An Antibody Fv against an XRE Family Transcriptional Regulator, Round by Round

The target is an XRE family transcriptional regulator; the sequence shown may be one domain of it. The binder is an antibody Fv, with a heavy chain (HC) and a light chain (LC). Residues are numbered straight along each chain as shown.

Target: MSGEESTRLARALIEFREAEGISERELARRTWLSEATIRTFERDRGDLPTPTVARSFEEVLGWAPGSIKTAPSEAMGREASADSPMDLE

Starting design: VH: EVQLQQSGTVLARPGTSVKMSCKASGYTFTYYIAHWVKQRPGQGLEWIGSIYPLSGETNYKQKFKGKAKLTAVTSASTAYMEVNSLTNEDSAVYYCTRFSQSKGIDYWGQGTLVTVSA VL: DIQMTQTTSSLSASLGDRVTIGCRASQDFDDHYNWYQQKPDGAVRLLIYYVDKLESGVPSRFSGSGSGTHFSLTISNLEQEDIGTYFCHQMDPDSSTFGSGTKLEIK

Folding the sequences together gives this model.
Amino acid sequence: MSGEESTRLARALIEFREAEGISERELARRTWLSEATIRTFERDRGDLPTPTVARSFEEVLGWAPGSIKTAPSEAMGREASADSPMDLE
Amino acid sequence: EVQLQQSGTVLARPGTSVKMSCKASGYTFTYYIAHWVKQRPGQGLEWIGSIYPLSGETNYKQKFKGKAKLTAVTSASTAYMEVNSLTNEDSAVYYCTRFSQSKGIDYWGQGTLVTVSA
Amino acid sequence: DIQMTQTTSSLSASLGDRVTIGCRASQDFDDHYNWYQQKPDGAVRLLIYYVDKLESGVPSRFSGSGSGTHFSLTISNLEQEDIGTYFCHQMDPDSSTFGSGTKLEIK
Repeated sequence: MSGEESTRLARALIEFREAEGISERELARRTWLSEATIRTFERDRGDLPTPTVARSFEEVLGWAPGSIKTAPSEAMGREASADSPMDLE
Repeated sequence: EVQLQQSGTVLARPGTSVKMSCKASGYTFTYYIAHWVKQRPGQGLEWIGSIYPLSGETNYKQKFKGKAKLTAVTSASTAYMEVNSLTNEDSAVYYCTRFSQSKGIDYWGQGTLVTVSA
Repeated sequence: DIQMTQTTSSLSASLGDRVTIGCRASQDFDDHYNWYQQKPDGAVRLLIYYVDKLESGVPSRFSGSGSGTHFSLTISNLEQEDIGTYFCHQMDPDSSTFGSGTKLEIK
């Protein structure tokens, strides 16, 4: 399941870059992410992006917010309703 | 028209906490990351941290971990920041901002003044 | 630790002057640099995003330039309304750093 999602993202990013005729550096510029982050998800090692990284990809791809499957950030994940704060480590 | 309306001035005692609000309008609140910024009198701007309301994910500058707490209530389109264990060093104007994936931080609230005095 | 250095803390200039404010990043951030203006009343607005893109509603006398770790904001034909403090800024979705600011006064 997660392998299919990471492959779909990787393919979408590569196809977008090629269709736009832009480099990995230019995609990094457009997403406010590093080139290293772009390469990580294009090379597809099975990892899913955090919600904030996914949001950058959704914006550049023209996809609805929340449509990319995500993994929790290094911080503690969200535990409850929107009114519940997350603890920090 | 994008607006970030922040709560009013707070006069607080040392050792207490303050919770301030930032109500968003004119855009879909859950689609944009909110950032909080501190400015002490006569000083520059200092980033505190961020929250993505759709996921609840937060990130903090190291010095504010455990000091500031960012939350969001999506049904009210409102972000909150709580600053605990107040000292004189916490007397500042606190700004909430919107991060746009196309421009970076593009809209600022009017700021909330917090004054901590004995 | 990321640092954004504005070595000029204050600047005094005359109406009509051309003013340049410099900024240096401690490392390269793929041109993720913005400039902000803070008016004397505390209001902050975006002037320039992504090194050299002018924000809507900002007068064309403002411009940005630079690459790598060195970049600048230029104000041509200085006007009274340009009084304020100018901050360079680096960010990504997870972090944000402002320069120390350059206060601009009209003499």

How does the starting design sit? The heavy chain covers the target's P51 to S56 stretch: HC Y52 and E57 lie on P51 and T52, I33 on T52, and Y31 and L54 on P65. Both chains meet at target W32, where HC F99, LC H32, Y50 and M91 all make contact. LC D31 pairs its charge with target R29. Structures and binding outcomes alike are predictions, the latter resting on a modeled interface score, and nothing here is measured. Each round changes the current lead, and its mutations are carried forward only if the result replaces that lead.

1. What if HC Y52, whose ring touches target P51, T52 and R55, becomes much smaller? The mutation is Y52S.
Result: Y52S is expected to reduce affinity greatly, and the current lead stays. The model offers no reliable placement for S52, so there are no new contacts to read. Serine is probably too small to cover what the tyrosine covered.

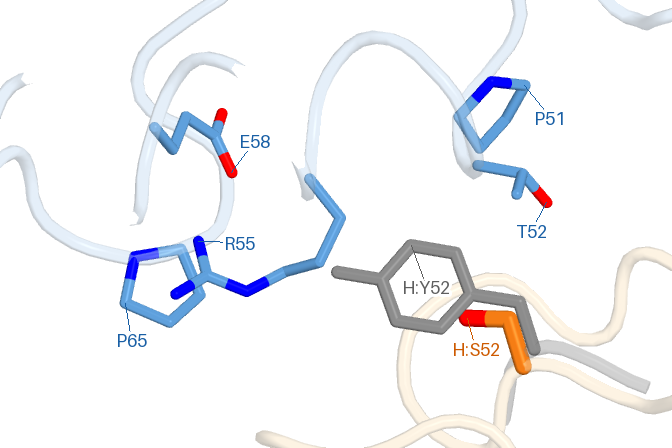
HC Y52S, with the old side chain gray, the new one orange and target residues including P51, T52 and R55 blue. The close-ups each come from a single predicted structure, whose polar contacts are dashed; the text follows the consensus of the predictions, so the two can differ.

2. LC D92 has no steady contact with the target. What does a large aromatic do there, as D92W?
Result: D92W is expected to enhance affinity, and it becomes the current lead. LC W92 lies against target L33, S34 and P85. The binder shifts: LC P93 now also touches W32 and LC D94 touches T52, while HC Y52 lets go of T52. The likely reason is the broad nonpolar surface tryptophan lays over leucine and proline.

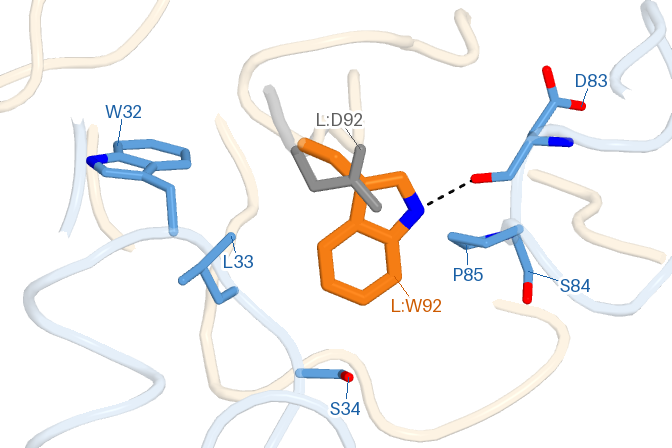
LC D92W near target L33, S34 and P85.

3. Can three light-chain positions change together, as H32Y + W92V + S96R? H32 bonds to the backbone of target A28 and R29 and touches R29, W32 and L33; W92 covers L33, S34 and P85; S96 has no steady contact.
Result: a large drop in affinity is expected, and the current lead stays. No dependable pose emerges, so the blame can't be divided. Valine's smaller surface at position 92 may contribute.

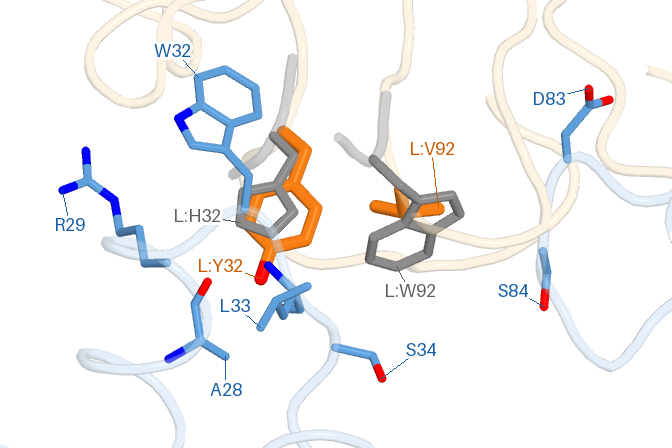
LC H32Y and W92V near target A28, R29, W32 and L33.

4. How much do small trims matter? Take HC Y52F + HC F99I + LC D28N. Y52 touches target P51 and R55, F99 rests on W32, and D28 forms a salt bridge with R25.
Result: the set is expected to reduce affinity greatly, so the lead is unchanged. HC F52 keeps both old contacts, but I99 loses W32 and N28 loses R25. The pose moves, costing the backbone hydrogen bond from HC Q101 to W32; LC H32 trades its bonds at A28 and R29 for one at L33, and LC N34 and M91 pick up contacts with W32. Losing F99's contact is a plausible contributor, though the set doesn't isolate it.

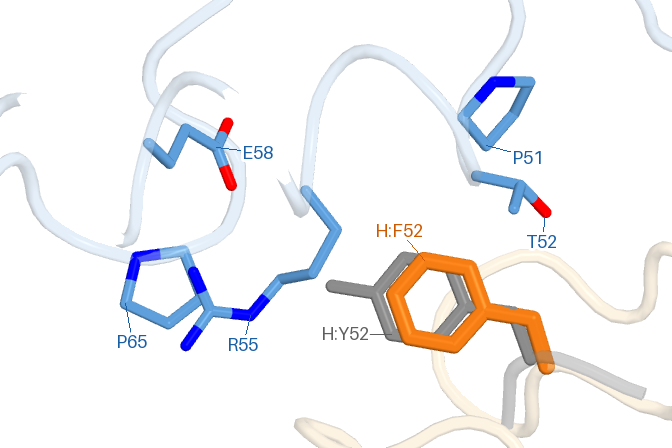
HC Y52F near target P51, T52 and R55.

5. What follows from HC I33S + LC K53A + LC S95A? I33 touches target T52, K53 sits near the like-charged R29, and S95 has no steady contact.
Result: affinity is expected to fall greatly, and the lead holds. Again the model gives no trustworthy arrangement. Serine is smaller and more polar than isoleucine, which makes I33S a suspect, not a proven cause.

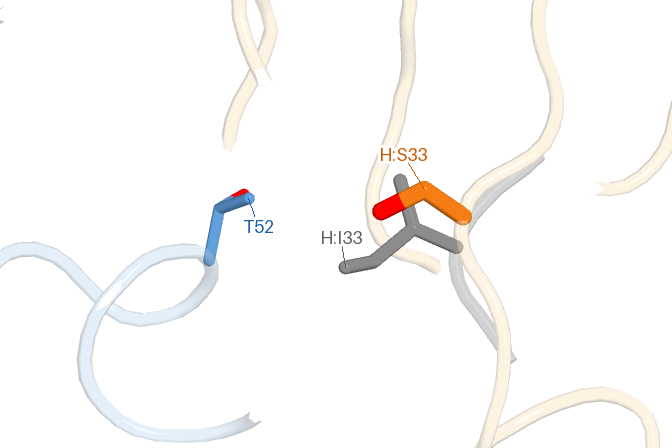
HC I33S near target T52.

6. Now HC G104W + LC Y50E + LC W92I. G104 only grazes target W32. Y50 hydrogen-bonds to W32 and to the backbone of R29 while resting on both residues, and W92 covers L33, S34 and P85. Can the interface absorb all three?
Result: this combination, too, is expected to reduce affinity greatly; the lead stays. With no firm pose, the three effects can't be separated. Two of the mutations remove aromatic rings from the contact surface, which may hurt.

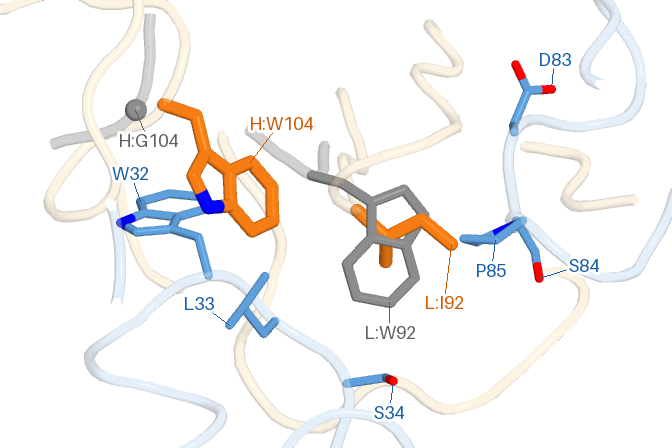
LC W92I and HC G104W near target W32, L33, S34 and P85.

7. Does the heavy-chain edge have room to vary? Try L54F + S55A + K103V, all HC. L54 touches target P65, S55 touches P51, and K103 skims W32.
Result: affinity is expected to stay about the same, so the lead isn't replaced. F54 reaches G66 as well as P65, A55 keeps P51, and V103 still skims W32. The pose shifts, and LC D28 loses its salt bridge with R25 while LC H32 loses its bond to the backbone of R29. The larger ring's extra reach may be offset by those losses.

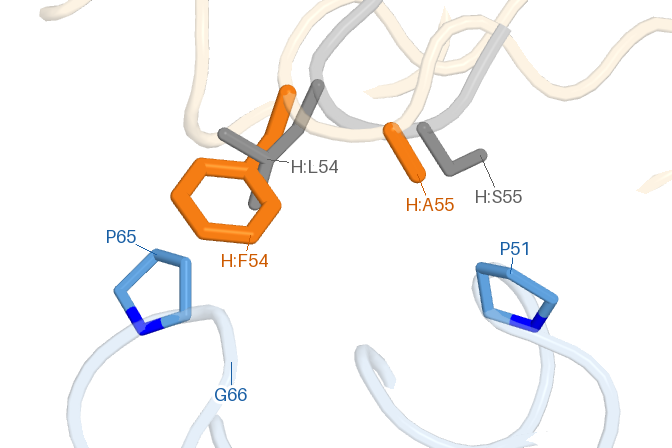
HC L54F and S55A near target P51, P65 and G66.

8. HC G104 has no side chain and just brushes target W32. What does an acid do there, alone, as G104D?
Result: G104D is expected to reduce affinity greatly, leaving the lead in place. No confident new position is modeled. The spot may have little tolerance for any added side chain.

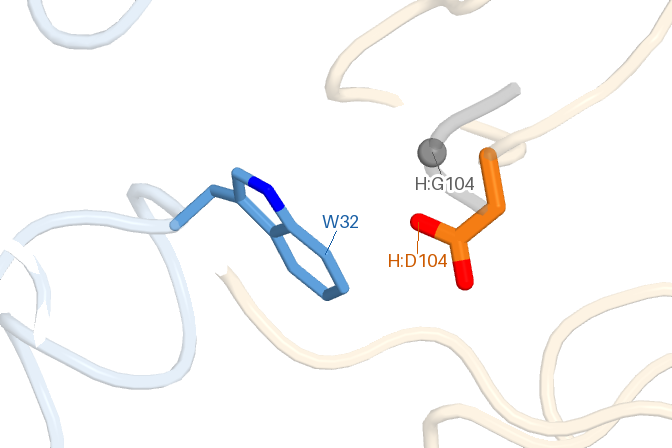
HC G104D near target W32.

9. What of HC F99Y + LC D31G + LC S95D? F99 rests on target W32, D31 contacts R29 and forms a salt bridge with it, and S95 has no steady contact.
Result: the expected effect is a large loss of affinity, and the lead stays. None of the three new residues holds a steady contact. The binder shifts, and LC H32 and Y50 lose their bonds to the backbone of R29, as Y50 does its bond to W32. Glycine has no charge to pair with R29, a possible part of the loss.

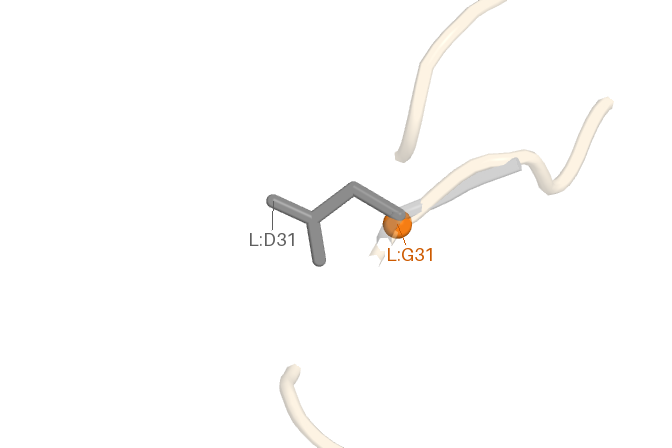
LC D31G, with no target residue close enough to be drawn.

10. Can HC Y31W + HC Y52E + LC S96E work? The backbone of Y31 bonds to target R55 and its side chain touches P65; Y52 lies on P51 and R55; S96 has no steady contact.
Result: affinity is expected to drop greatly, and the lead survives. The model can't place the new residues with confidence. Glutamate could attract R55, but it lacks tyrosine's ring, which may matter more here.

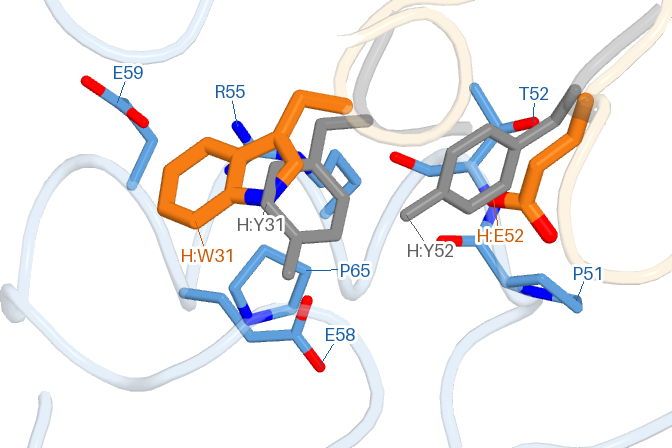
HC Y52E and Y31W near target P51, T52, R55 and P65.

11. Next come three HC mutations, L54F + E57L + Q101T. L54 touches target P65. E57 touches P51 and S73 and hydrogen-bonds to T52, side chain and backbone. Q101 bonds to S56, rests on S56 and E59, and bonds to W32 through its own backbone.
Result: together they are expected to enhance affinity, and all three enter the current lead. F54 touches P65 and G66, while L57 keeps only P51. T101 hydrogen-bonds to E59, keeps its backbone bond to W32 and touches W32, S56 and E59. With the shift, HC Y52 regains T52 and LC D94 bonds to it. Leucine can't replace glutamate's hydrogen bonds, so E57L is an unlikely source of the gain.

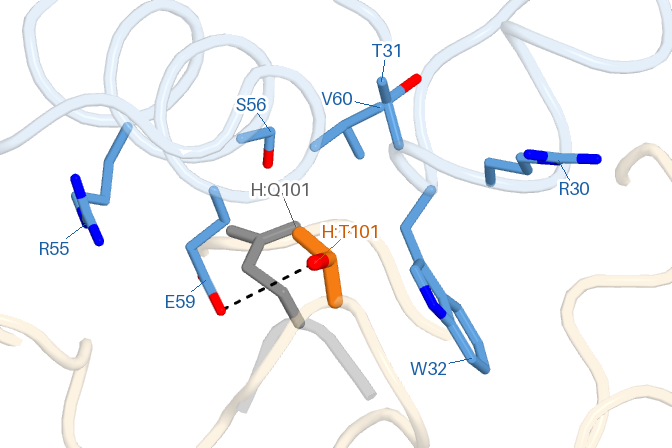
HC Q101T near target W32, S56 and E59.

12. What if position 57 goes back, in HC L57E + LC H32Q + LC P93V? L57 touches only target P51. H32 bonds to the backbone of A28 and R29 and touches R29, W32 and L33. P93 touches W32 and L33.
Result: affinity is expected to be enhanced again, and this set becomes the current lead. E57 recovers its hydrogen bonds to T52. Q32 bonds to the backbone of A28 and L33, and V93 forms a backbone-to-backbone bond with W32 while touching L33, T52 and S56. HC I33 gains R55, and LC D30 gains R25 and E35; LC D31 loses R29, and HC Y52 loses T52. Glutamate can hydrogen-bond where leucine can't, a likely share of the gain.

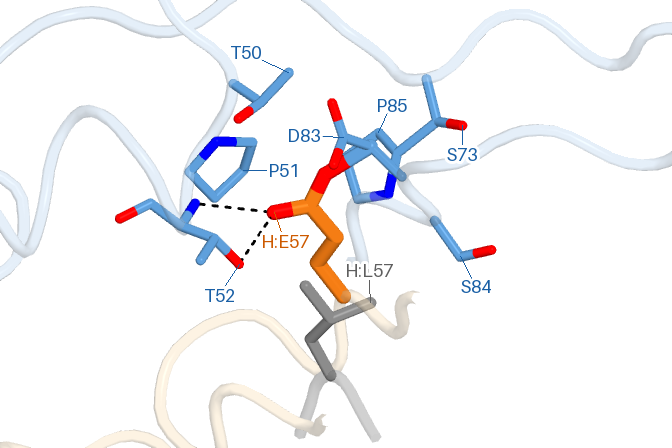
HC L57E near target P51, T52 and S73.

13. How particular is the first heavy-chain loop? Consider HC T30N + Y31T + I33V. T30 has no steady contact, Y31 bonds to target R55 through its backbone and touches P65, and I33 touches T52 and R55.
Result: no real change in affinity is expected, and the lead stays. N30 remains idle, T31 keeps both of Y31's contacts, and V33 keeps T52 but not R55. HC E57 gains a bond to T50, while LC V93 loses S56. A backbone bond can outlast a change of side chain, which may explain the ease at position 31.

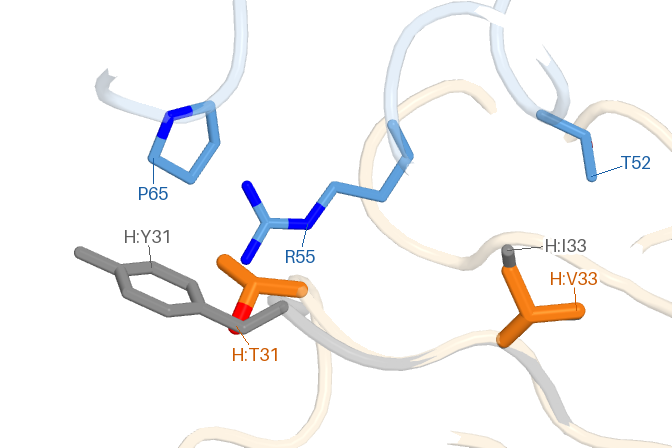
HC Y31T and I33V near target T52, R55 and P65.

14. Do recent arrivals matter? Try HC T101Q + HC K103R + LC Q32H. T101 bonds to target E59 and W32 and touches W32, S56, E59 and V60; K103 skims W32; Q32 bonds to the backbone of A28 and L33 and touches R29 and W32.
Result: the set is expected to reduce affinity, plainly but less than the steepest drops, and the lead stays. Q101 bonds to the backbone of R30 and S56 but loses its bonds with E59. H32 swaps L33 for R29, and R103 still skims W32. LC D31 regains its salt bridge with R29, yet HC I33 loses R55, LC D30 loses E35 and LC V93 loses S56. The lost bonding at E59 may contribute, but Q32H could too.

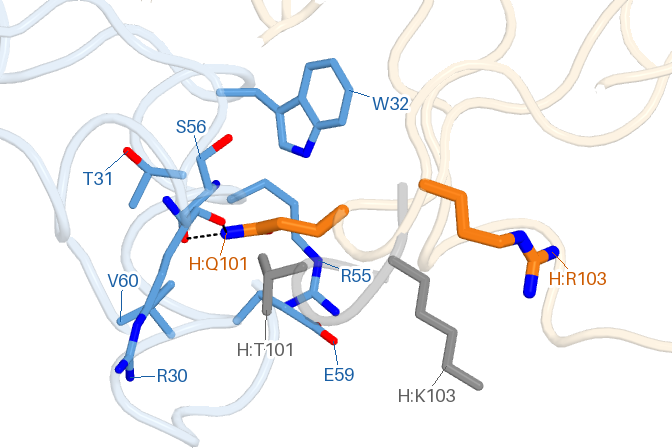
HC T101Q and K103R near target W32, S56, E59 and V60.

15. HC Y32 touches target E59. Does a bigger ring help, as Y32W alone?
Result: affinity is expected to hold about level, so the lead is kept. HC W32 still touches E59, though the pose shifts and HC F54 loses P65. Both side chains are large aromatics, which may be why so little changes.

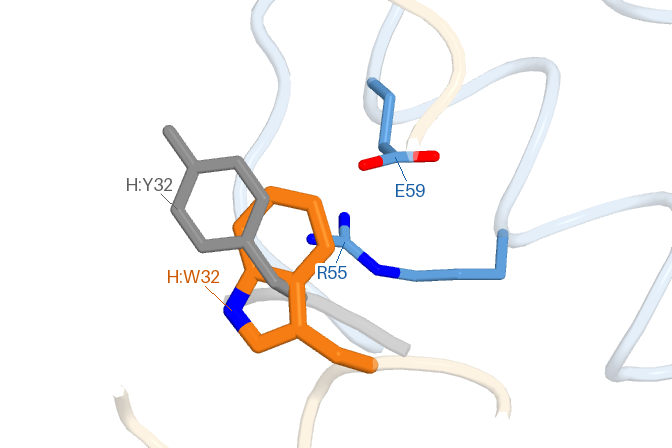
HC Y32W near target R55 and E59.

16. What about HC Y31R + LC N34Q + LC D94Q? Y31 bonds to target R55 through its backbone and touches P65; N34 grazes W32; D94 grazes T52 and V53.
Result: little change in affinity is expected, and the lead remains. R31 repeats Y31's contacts, Q34 rests more firmly on W32, and Q94 grazes L33, T52 and V53. LC V93 loses L33. The charge of D94 seems to count for little, as its contact was slight.

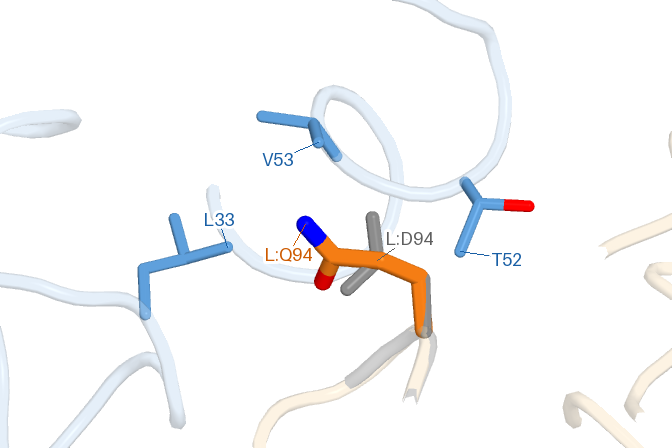
LC D94Q near target L33, T52 and V53.

17. And HC Y32H + HC E57I + LC M91F? Y32 touches target E59, E57 touches P51 and bonds to T52, and M91 rests on W32.
Result: this set is expected to reduce affinity greatly, and the lead stays. No reliable pose is available. Isoleucine can't make glutamate's hydrogen bonds, but neither could the leucine in an earlier lead, so that alone doesn't explain the drop.

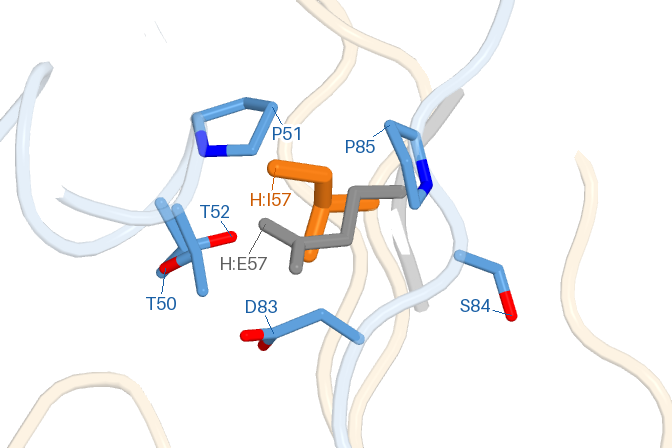
HC E57I near target P51 and T52.

18. Finally, HC T30, with no steady contact, changes alone: T30N. Does it register?
Result: affinity is expected to stay about the same, and the lead is kept. N30 also makes no steady contact, although HC E57 gains S73 as the pose shifts. A position this detached probably has little to offer.

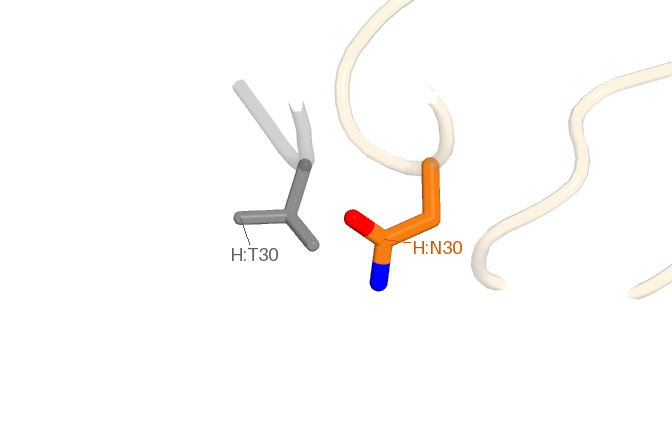
HC T30N, with no target residue close enough to be drawn.

The best design is therefore the lead from round 12. It differs from the start by HC L54F + HC Q101T + LC H32Q + LC D92W + LC P93V, with HC E57 restored. Its interface is modeled with confidence, and it is expected to enhance affinity greatly over the starting design.

Final design: VH: EVQLQQSGTVLARPGTSVKMSCKASGYTFTYYIAHWVKQRPGQGLEWIGSIYPFSGETNYKQKFKGKAKLTAVTSASTAYMEVNSLTNEDSAVYYCTRFSTSKGIDYWGQGTLVTVSA VL: DIQMTQTTSSLSASLGDRVTIGCRASQDFDDQYNWYQQKPDGAVRLLIYYVDKLESGVPSRFSGSGSGTHFSLTISNLEQEDIGTYFCHQMWVDSSTFGSGTKLEIK

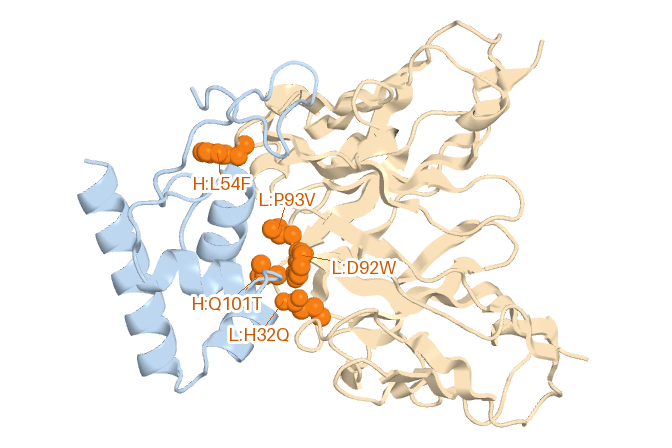
The whole final complex, target pale blue and binder pale orange, with side chains that differ from the start as orange spheres.

What does this target want from a binder? Around its W32 and L33, the predictions favor broad nonpolar cover. LC W92 is the clearest case, since D92W gains on its own, and HC F99 and LC Y50 appear only in losing sets when changed. Along P51 to R55, they favor keeping HC Y52: serine alone fails, and phenylalanine and glutamate fail in company. HC E57 suits T52 through hydrogen bonds, though leucine once sat in an improved set.

At E59, a small hydroxyl-bearing residue, HC T101, looks better than glutamine. At LC 32, a side chain that bonds to the backbone of the target's helix is favored, with glutamine perhaps ahead of histidine. HC F54 against P65 and LC V93 beside W32 belong to improved sets, but neither is proven alone.

What is best avoided? Chiefly, any side chain at HC 104, where aspartate fails alone and tryptophan fails in a set. HC 30 and 31 look permissive, and HC 32 accepts tryptophan, so the predictions favor spending effort elsewhere.